# Mutating a minibinder against a mycobacterial sulfate transporter

A phenylalanine stood out at the binding site, projecting from a helix beside an exposed strand edge. The target was a sulfate transporter from Mycobacterium sp., possibly a single domain of it, and the binder was a 93-residue miniprotein. All structures and binding effects described here were computed, and none was measured.

Target sequence: MATVLRIEGAVDATNARLVAQVVRRFSRLNPPLIVDLSNLDFLGIAGFRELLDLDWERENDQPSCRIVTGAALCRLTRVFTDHDLPVVDSIPEGLHQLDEAIRARRRFISVLARKLELQRATPVVRKFATDS

Starting binder: MSAKEILEIIEEIFEKNKFPHEIIIYMAGDGLGAYFFEEEDKQYLVIIVKENGKEKLKQVKENISEEEADKIVKEEFPFYRKKYFKIRARRIK

In silico complex, binder last:
Amino acid sequence: MATVLRIEGAVDATNARLVAQVVRRFSRLNPPLIVDLSNLDFLGIAGFRELLDLDWERENDQPSCRIVTGAALCRLTRVFTDHDLPVVDSIPEGLHQLDEAIRARRRFISVLARKLELQRATPVVRKFATDS
Amino acid sequence: MSAKEILEIIEEIFEKNKFPHEIIIYMAGDGLGAYFFEEEDKQYLVIIVKENGKEKLKQVKENISEEEADKIVKEEFPFYRKKYFKIRARRIK
């Protein structure tokens, strides 16, 4: 289950921070999040900078967010190619990637937990003992 | 629906993610907010303004379509037409 925020209209310097604040609030309270920019009419440099400054990788509580691209974003990403935005082409692709990220994190945590149990169980001595 | 109840619904959406259908956020900034949502089988457009440091309901329209709400927002605030955003928030699956 995910929250989808579809952003429509125009994002420029006059509202970019407010848009970012809404996105940030939902990303904190309602993960996983998909930010859908496919219907956005205009995205200025101020808005693009706010997107770059958002924490898309989400710290310790994984998973992250995904951004559905559109004409407005694509126009900027074609020019500013050195970015790490988590862009996808559709909501279904975004959902799939988020689901995979969640499952991968669960597997990683399971491996880590097993490793910690092995470290606590027996330090060394039992490597030459055989019970039958 | 009272002004207090409407403002509480907006707070719940932002603080508690309680939107069983969806909410549309048209504009937030410059002391202005415009929201479209469904509550108790009625669709509402709510316009909030900040006057003298306080938020007040400027308009409440009941039982209108999203298309009608879009038109009202654009007519009410033509200066902000190119400078506001619309965010459709919903949960899926």

The binder's fifth strand paired with the target's edge strand, its residues Lys86, Arg88, Arg90 and Ile92 making backbone hydrogen bonds to target Glu8, Arg6, Val4 and Ala2, respectively. Binder Phe14, Phe19 and Ala89 gathered around that phenylalanine, target Phe26. Each round mutated the best design so far, called the parent.

## Round 1: A89S

A89S was predicted to be strongly deleterious. Binder Ser89, in the pairing strand, touched target Phe26 as alanine had, and binder Phe14 gained a backbone hydrogen bond to target Arg25. The contacts did not explain the loss, though burying a hydroxyl without a partner may have been costly.

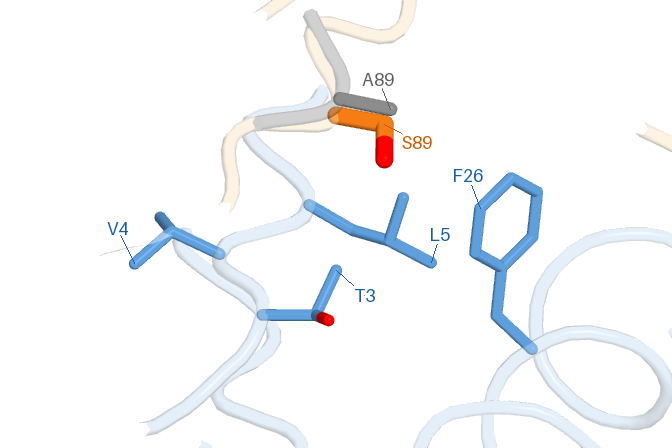
A89S is shown near target Thr3, Val4, Leu5 and Phe26, with the old side chain gray, the new one orange and target residues blue. Dashes in these pictures mark polar contacts in a single prediction; some don't hold up in repeat predictions, and the text doesn't count them.

## Round 2: I87R

Computed binding fell sharply with I87R. Binder Ile87 had nestled against target Leu5, Ile7 and Val22, between the edge strand and the helix. The arginine variant could not be placed reliably on the target, probably because a long, charged side chain suited this hydrophobic groove poorly.

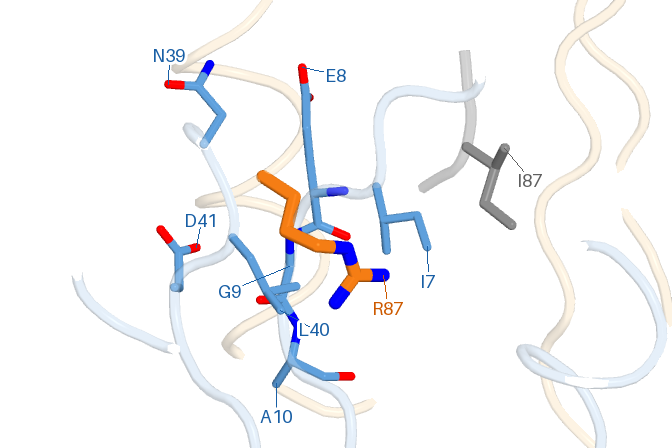
The I87R variant is overlaid on the parent's pose, near target Ile7, Glu8, Leu40 and Asp41.

## Round 3: K83R + K86Y

K83R + K86Y sent computed binding far down. In the parent, binder Lys83 made a backbone hydrogen bond from its loop to target Asn15, and Lys86 lay against target Glu8. The variant had no dependable binding mode. Losing the positive charge beside Glu8 was a plausible cause, but the mutations were not separated here.

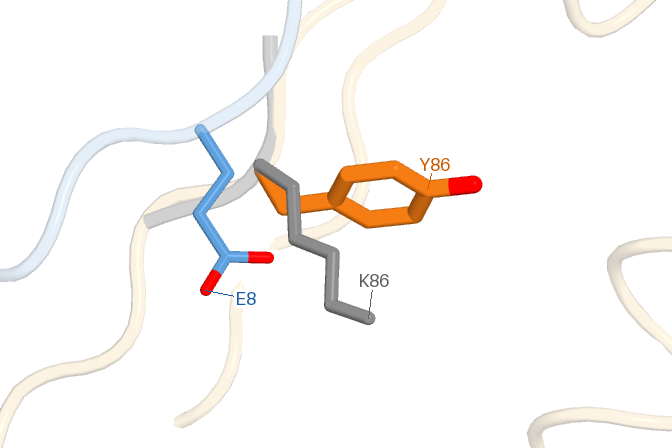
K86Y is shown beside target Glu8.

## Round 4: F19M

F19M was predicted to be neutral. Methionine in this binder loop preserved the contact with target Phe26 and also reached Thr3. A flexible hydrophobic chain apparently served as well as a ring, and the starting design remained the parent.

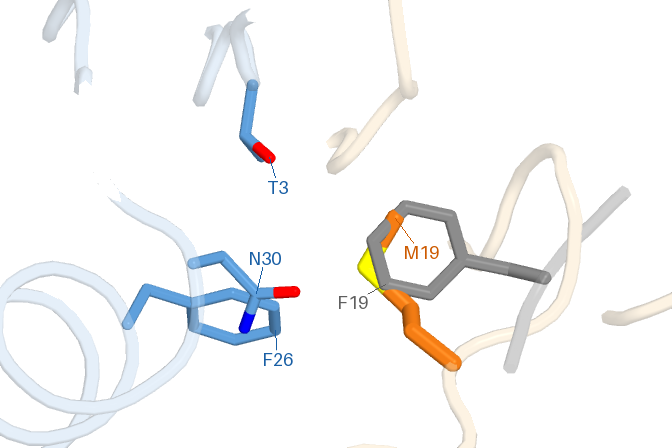
F19M is shown with target Thr3, Phe26 and Asn30.

## Round 5: F14L + K86M

The pair F14L + K86M was predicted to be highly deleterious. Phe14, on the binder's first helix, had rested on target Arg25 and Phe26, while Lys86 faced target Glu8. The variant's position on the target was uncertain. Either the smaller side chain at 14 or the lost charge at 86 could have been responsible.

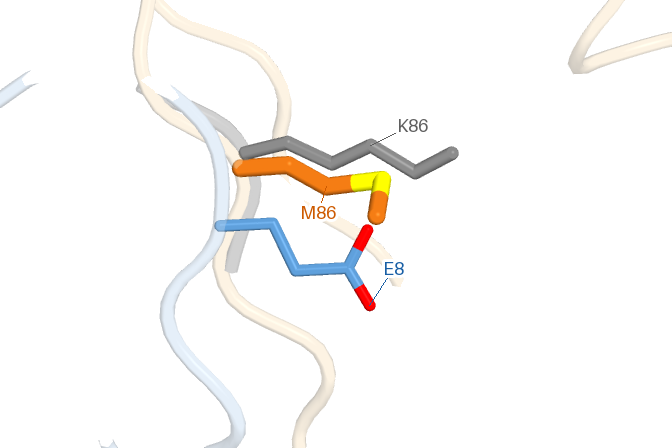
K86M is shown next to target Glu8.

## Round 6: I87W

With I87W, computed binding dropped steeply. No trustworthy complex emerged to replace the packing of binder Ile87 against target Leu5, Ile7 and Val22. Tryptophan is largely hydrophobic, so the result suggested that the groove also restricted size and shape.

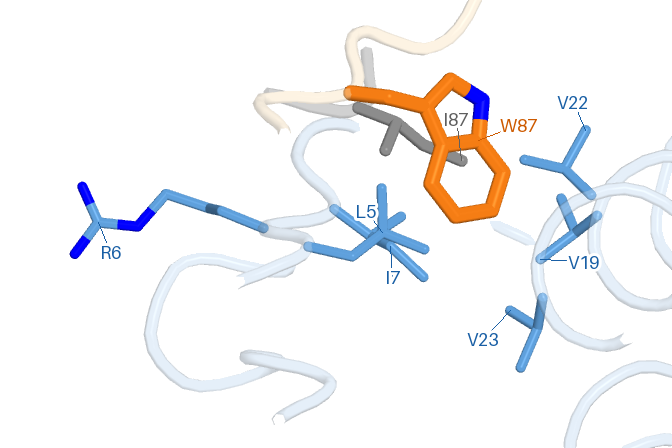
I87W is shown among target Leu5, Ile7, Val19 and Val22.

## Round 7: F19M + R90M

F19M + R90M left computed binding about level. Binder Met19 again touched target Thr3 and Phe26. Binder Met90 kept the backbone hydrogen bond to target Val4 and added packing against Val4 and Arg6. Since F19M alone had been neutral, position 90 seemed not to need its charge. Neither mutation was retained.

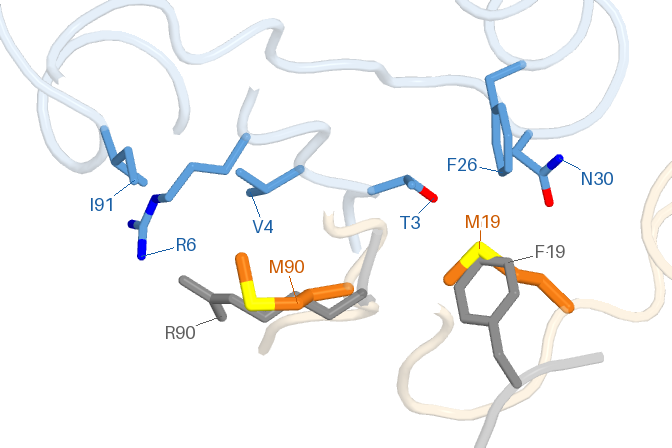
R90M and F19M are shown with target Thr3, Val4, Arg6 and Phe26.

## Round 8: A89K

A large fall in computed binding followed A89K. Binder Ala89 had sat against target Phe26, and the lysine variant yielded no reliable complex. Together with the serine result, this suggested a tight, nonpolar spot that accepted neither a hydroxyl nor a long, charged chain.

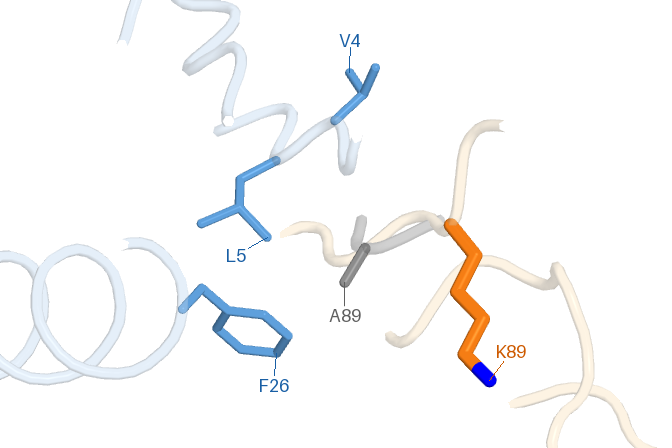
The A89K variant is superimposed on the parent's pose beside target Val4, Leu5 and Phe26.

## Round 9: K86Q

K86Q alone was predicted to be severely deleterious. Binder Lys86 had both paired its backbone with target Glu8 and packed against it, whereas the variant lacked a credible pose. Glutamine could in principle make the same backbone bond, so the missing positive charge was the likelier cause, consistent with rounds 3 and 5.

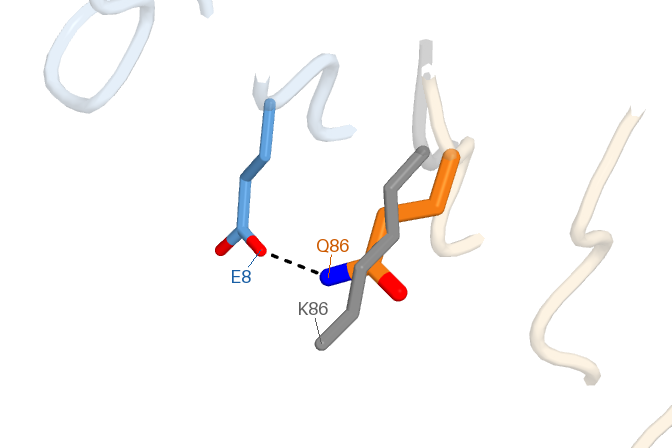
K86Q is shown alongside target Glu8.

## Round 10: R88Y

Computed binding went down heavily with R88Y. Binder Arg88 had combined a backbone hydrogen bond to target Arg6 with a salt bridge to target Glu8. The variant's binding mode was unresolved, but tyrosine could not supply that salt bridge, which again pointed to a preference for positive charge near Glu8.

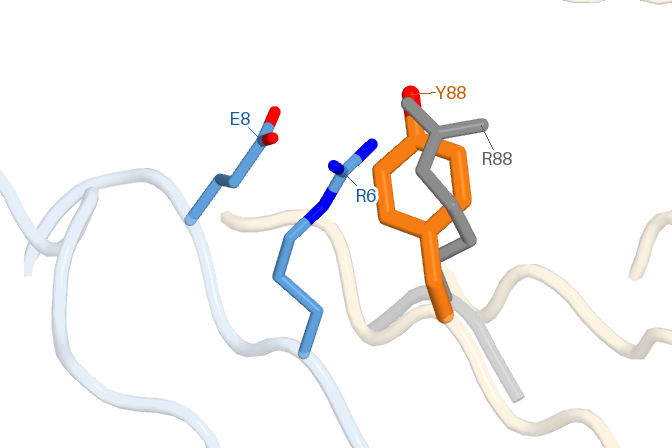
R88Y is shown with target Arg6 and Glu8.

## Round 11: I92V

I92V was predicted to be strongly beneficial, and the variant became the parent. At the end of the binder's pairing strand, valine kept isoleucine's backbone hydrogen bond to target Ala2 and its packing against Ala2, Val4 and Leu95. Elsewhere, binder Ile13 replaced Ala89 against target Phe26, and binder Glu66 came near the like-charged target Glu8. These shifts did not account for so large a gain, although the shorter side chain may have seated more easily.

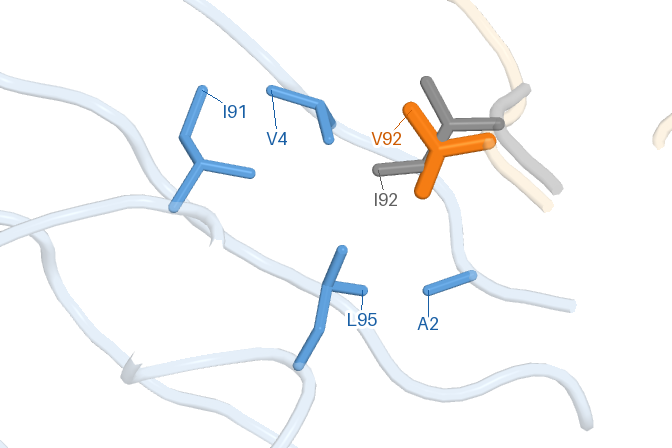
I92V is shown among target Ala2, Val4, Ile91 and Leu95.

## Round 12: I87V

I87V drove computed binding down sharply. Binder Ile87 had reached target Leu5, Ile7, Val19 and Val22 in this parent, but valine touched only Leu5 and Val22. Binder Ile25 also lost contact with target Val22, and Ala89 replaced Ile13 against Phe26. Valine probably underfilled a groove for which tryptophan had seemed too bulky and arginine too polar.

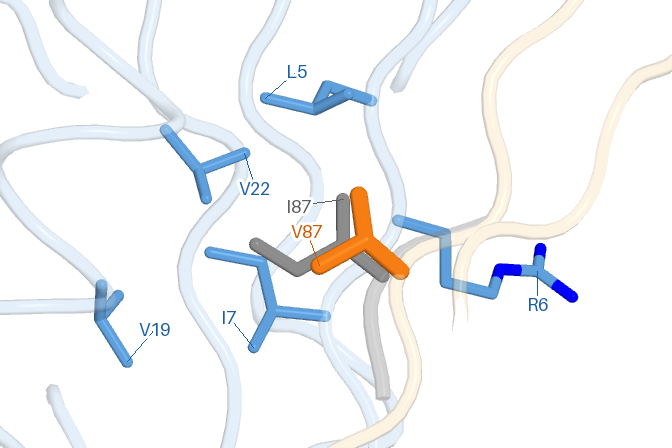
I87V is shown with target Leu5, Ile7, Val19 and Val22.

## Round 13: Y84F + R88L

Y84F + R88L was predicted to be very deleterious. Binder loop residue 84 lost its backbone hydrogen bond to target Ala10 and only grazed Gly9 and Ala10. Binder Leu88 stayed paired with target Arg6 and packed against it, but the salt bridge to Glu8 was gone. New contacts elsewhere, including binder Met27 with target Leu18, did not compensate. The lost charge fitted round 10, though either mutation could have contributed.

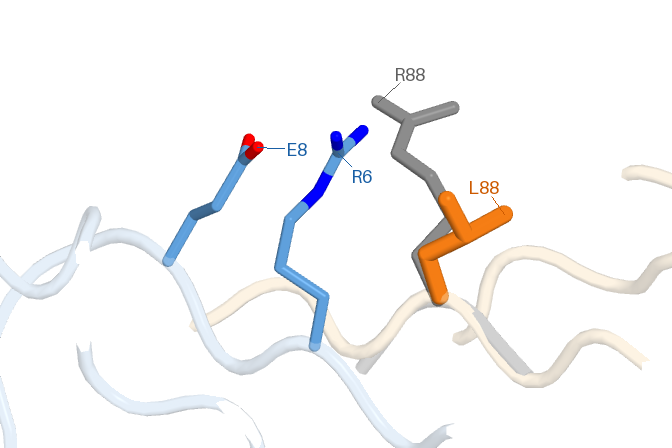
R88L is shown beside target Arg6 and Glu8.

## Round 14: F14W + N17G

Computed binding went up with F14W + N17G, and both mutations were carried forward. Binder Trp14 kept the contact with target Phe26, reached Val22, and traded packing on Arg25 for a backbone hydrogen bond to it. In the following loop, Gly17 made a backbone hydrogen bond to target Asn30, replacing asparagine's hydrogen bond to Thr3 and contact with Leu29.

Binder Met27, Ala89 and Arg90 gained packing on target Leu18, Phe26 and Val4, respectively, while binder Ile13 and Ile25 drew back from the target helix. The larger ring may have covered that helix better, and glycine may have eased the turn, but neither was tested alone.

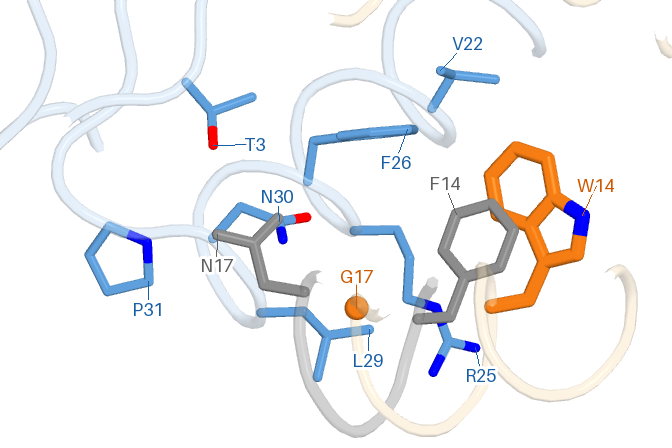
F14W and N17G are shown with target Thr3, Val22, Arg25, Phe26, Leu29 and Asn30.

## Round 15: R91L

R91L was predicted to be deleterious. Arg91, in the binder's pairing strand, had lain against target Met1 and hydrogen-bonded to Thr3. Leucine packed on Met1, Thr3 and Pro31 but could not make that bond, which may have mattered more than the added packing. Elsewhere, binder Arg88 regained its salt bridge to target Glu8, but Ala89 left Phe26 and Arg90 approached the like-charged target Arg6.

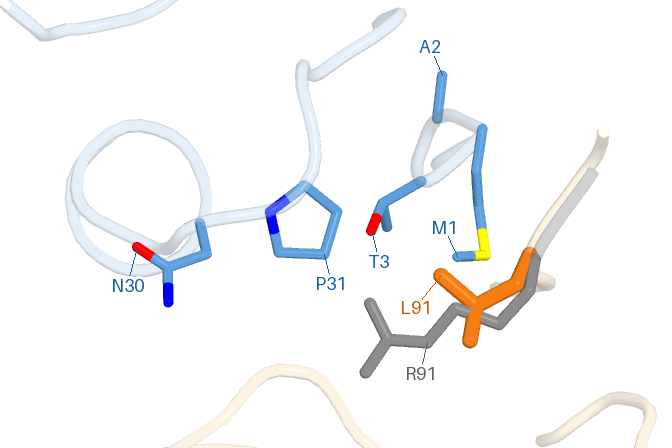
R91L is shown near target Met1, Thr3 and Pro31.

## Round 16: G29P + K93N

G29P + K93N made little difference to computed binding and was not kept. In the binder's first strand, Gly29 had just brushed target Leu18, whereas proline packed against Asn15. The binder's terminal residue 93 hardly met target Met1 before or after. Both positions appeared peripheral.

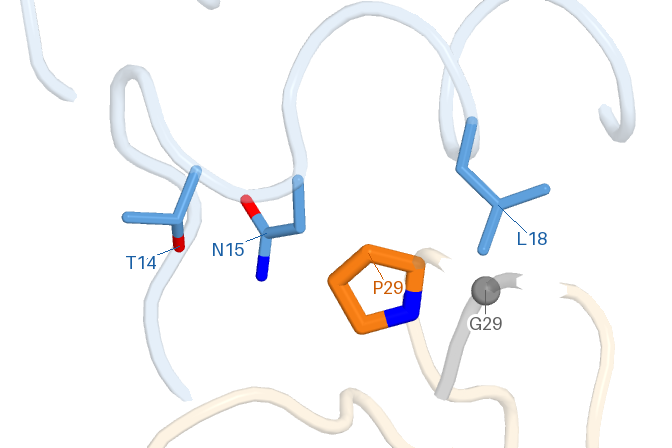
G29P is shown with target Thr14, Asn15 and Leu18.

## Round 17: K83R

On its own, K83R was predicted to be neutral, so the parent stood. Binder Lys83 had only skimmed target Asp12 and Thr14, while arginine packed on Ala10 and formed a salt bridge with Asp12. Such a bridge, if exposed to water, may add little. The result pointed toward K86Y as the main problem in round 3, although the parents differed.

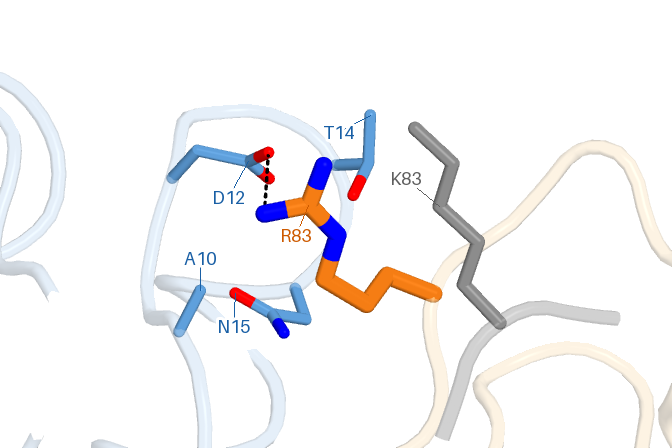
K83R is shown near target Ala10, Asp12, Thr14 and Asn15.

## Round 18: I25W

Computed binding went down with I25W. Ile25, in the binder's first strand, had scarcely reached target Phe26, and tryptophan packed against Val22. Binder Lys83 and Tyr84 gained contacts with the target loop around Ala10, but binder Phe85 lost its packing on target Asn15 and Leu18. The bulky ring may have shifted the binder at the expense of Phe85.

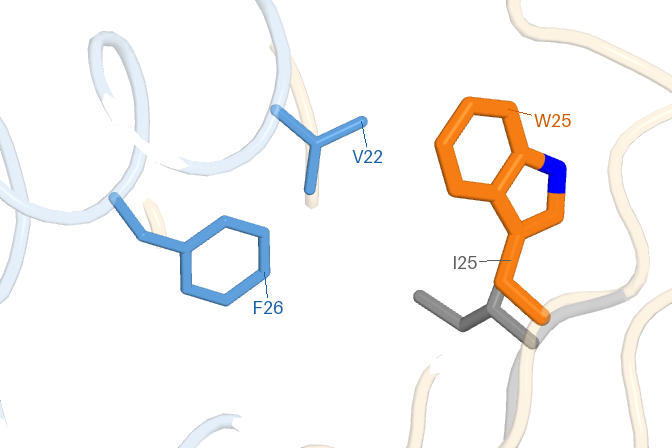
I25W is shown beside target Val22 and Phe26.

## Round 19: K86Y

K86Y was predicted to be deleterious, though less so than the earlier variants at this position. Binder Tyr86 kept the backbone pairing and packing with target Glu8, but offered a hydrogen bond where lysine had formed a salt bridge. Binder Arg90 also lost its packing on target Val4. A neutral side chain apparently could not fully replace the charge.

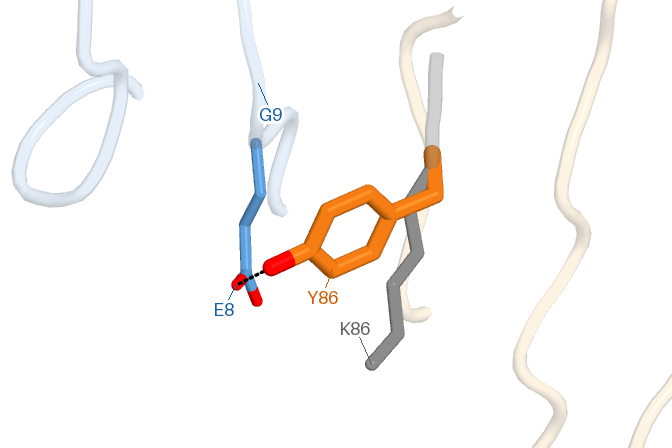
K86Y is shown with target Glu8 and Gly9.

## The resulting design

The best design overall came from round 14 and carried F14W + N17G + I92V. Its computed binding was far above that of the starting binder, and its interface was modelled with confidence.

Final binder: MSAKEILEIIEEIWEKGKFPHEIIIYMAGDGLGAYFFEEEDKQYLVIIVKENGKEKLKQVKENISEEEADKIVKEEFPFYRKKYFKIRARRVK

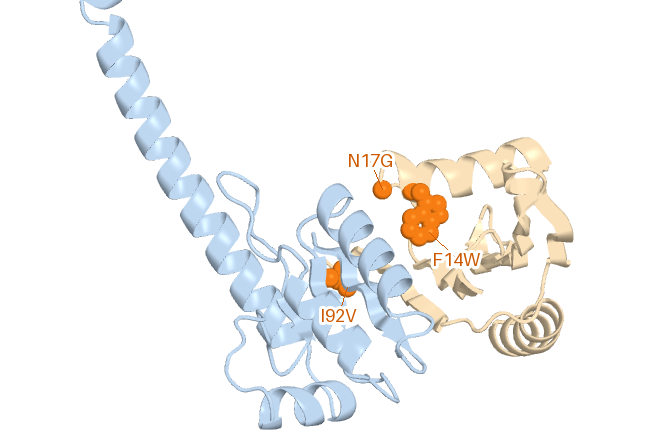
The whole final complex is shown with the target pale blue, the binder pale orange and the side chains that differ from the start as orange spheres.

## What the predictions favored

The predictions favored a binder strand paired with target Ala2, Val4, Arg6 and Glu8. Near Glu8 they favored positive charge: every variant that gave up binder Lys86 or Arg88 lowered computed binding. In the final model only Lys86 made the salt bridge, while Arg88 lay near target Arg6, so charge may not have been the whole explanation at 88. Arginine at 91, hydrogen-bonded to target Thr3, was preferred to leucine.

The hydrophobic positions appeared to need a close fit. Isoleucine suited binder position 87, against target Leu5 and Val22, alanine suited 89, against Phe26, and valine suited 92, against Val4 and Leu95. Binder Trp14, favored together with Gly17, covered the target helix along with Phe19, Met27 and Phe85. Positions 19, 29, 83, 90 and 93 seemed to tolerate the substitutions tried.

The predictions argued against polar or charged side chains at 89, a smaller, bulkier or charged one at 87, tryptophan at 25, and neutral replacements facing target Glu8.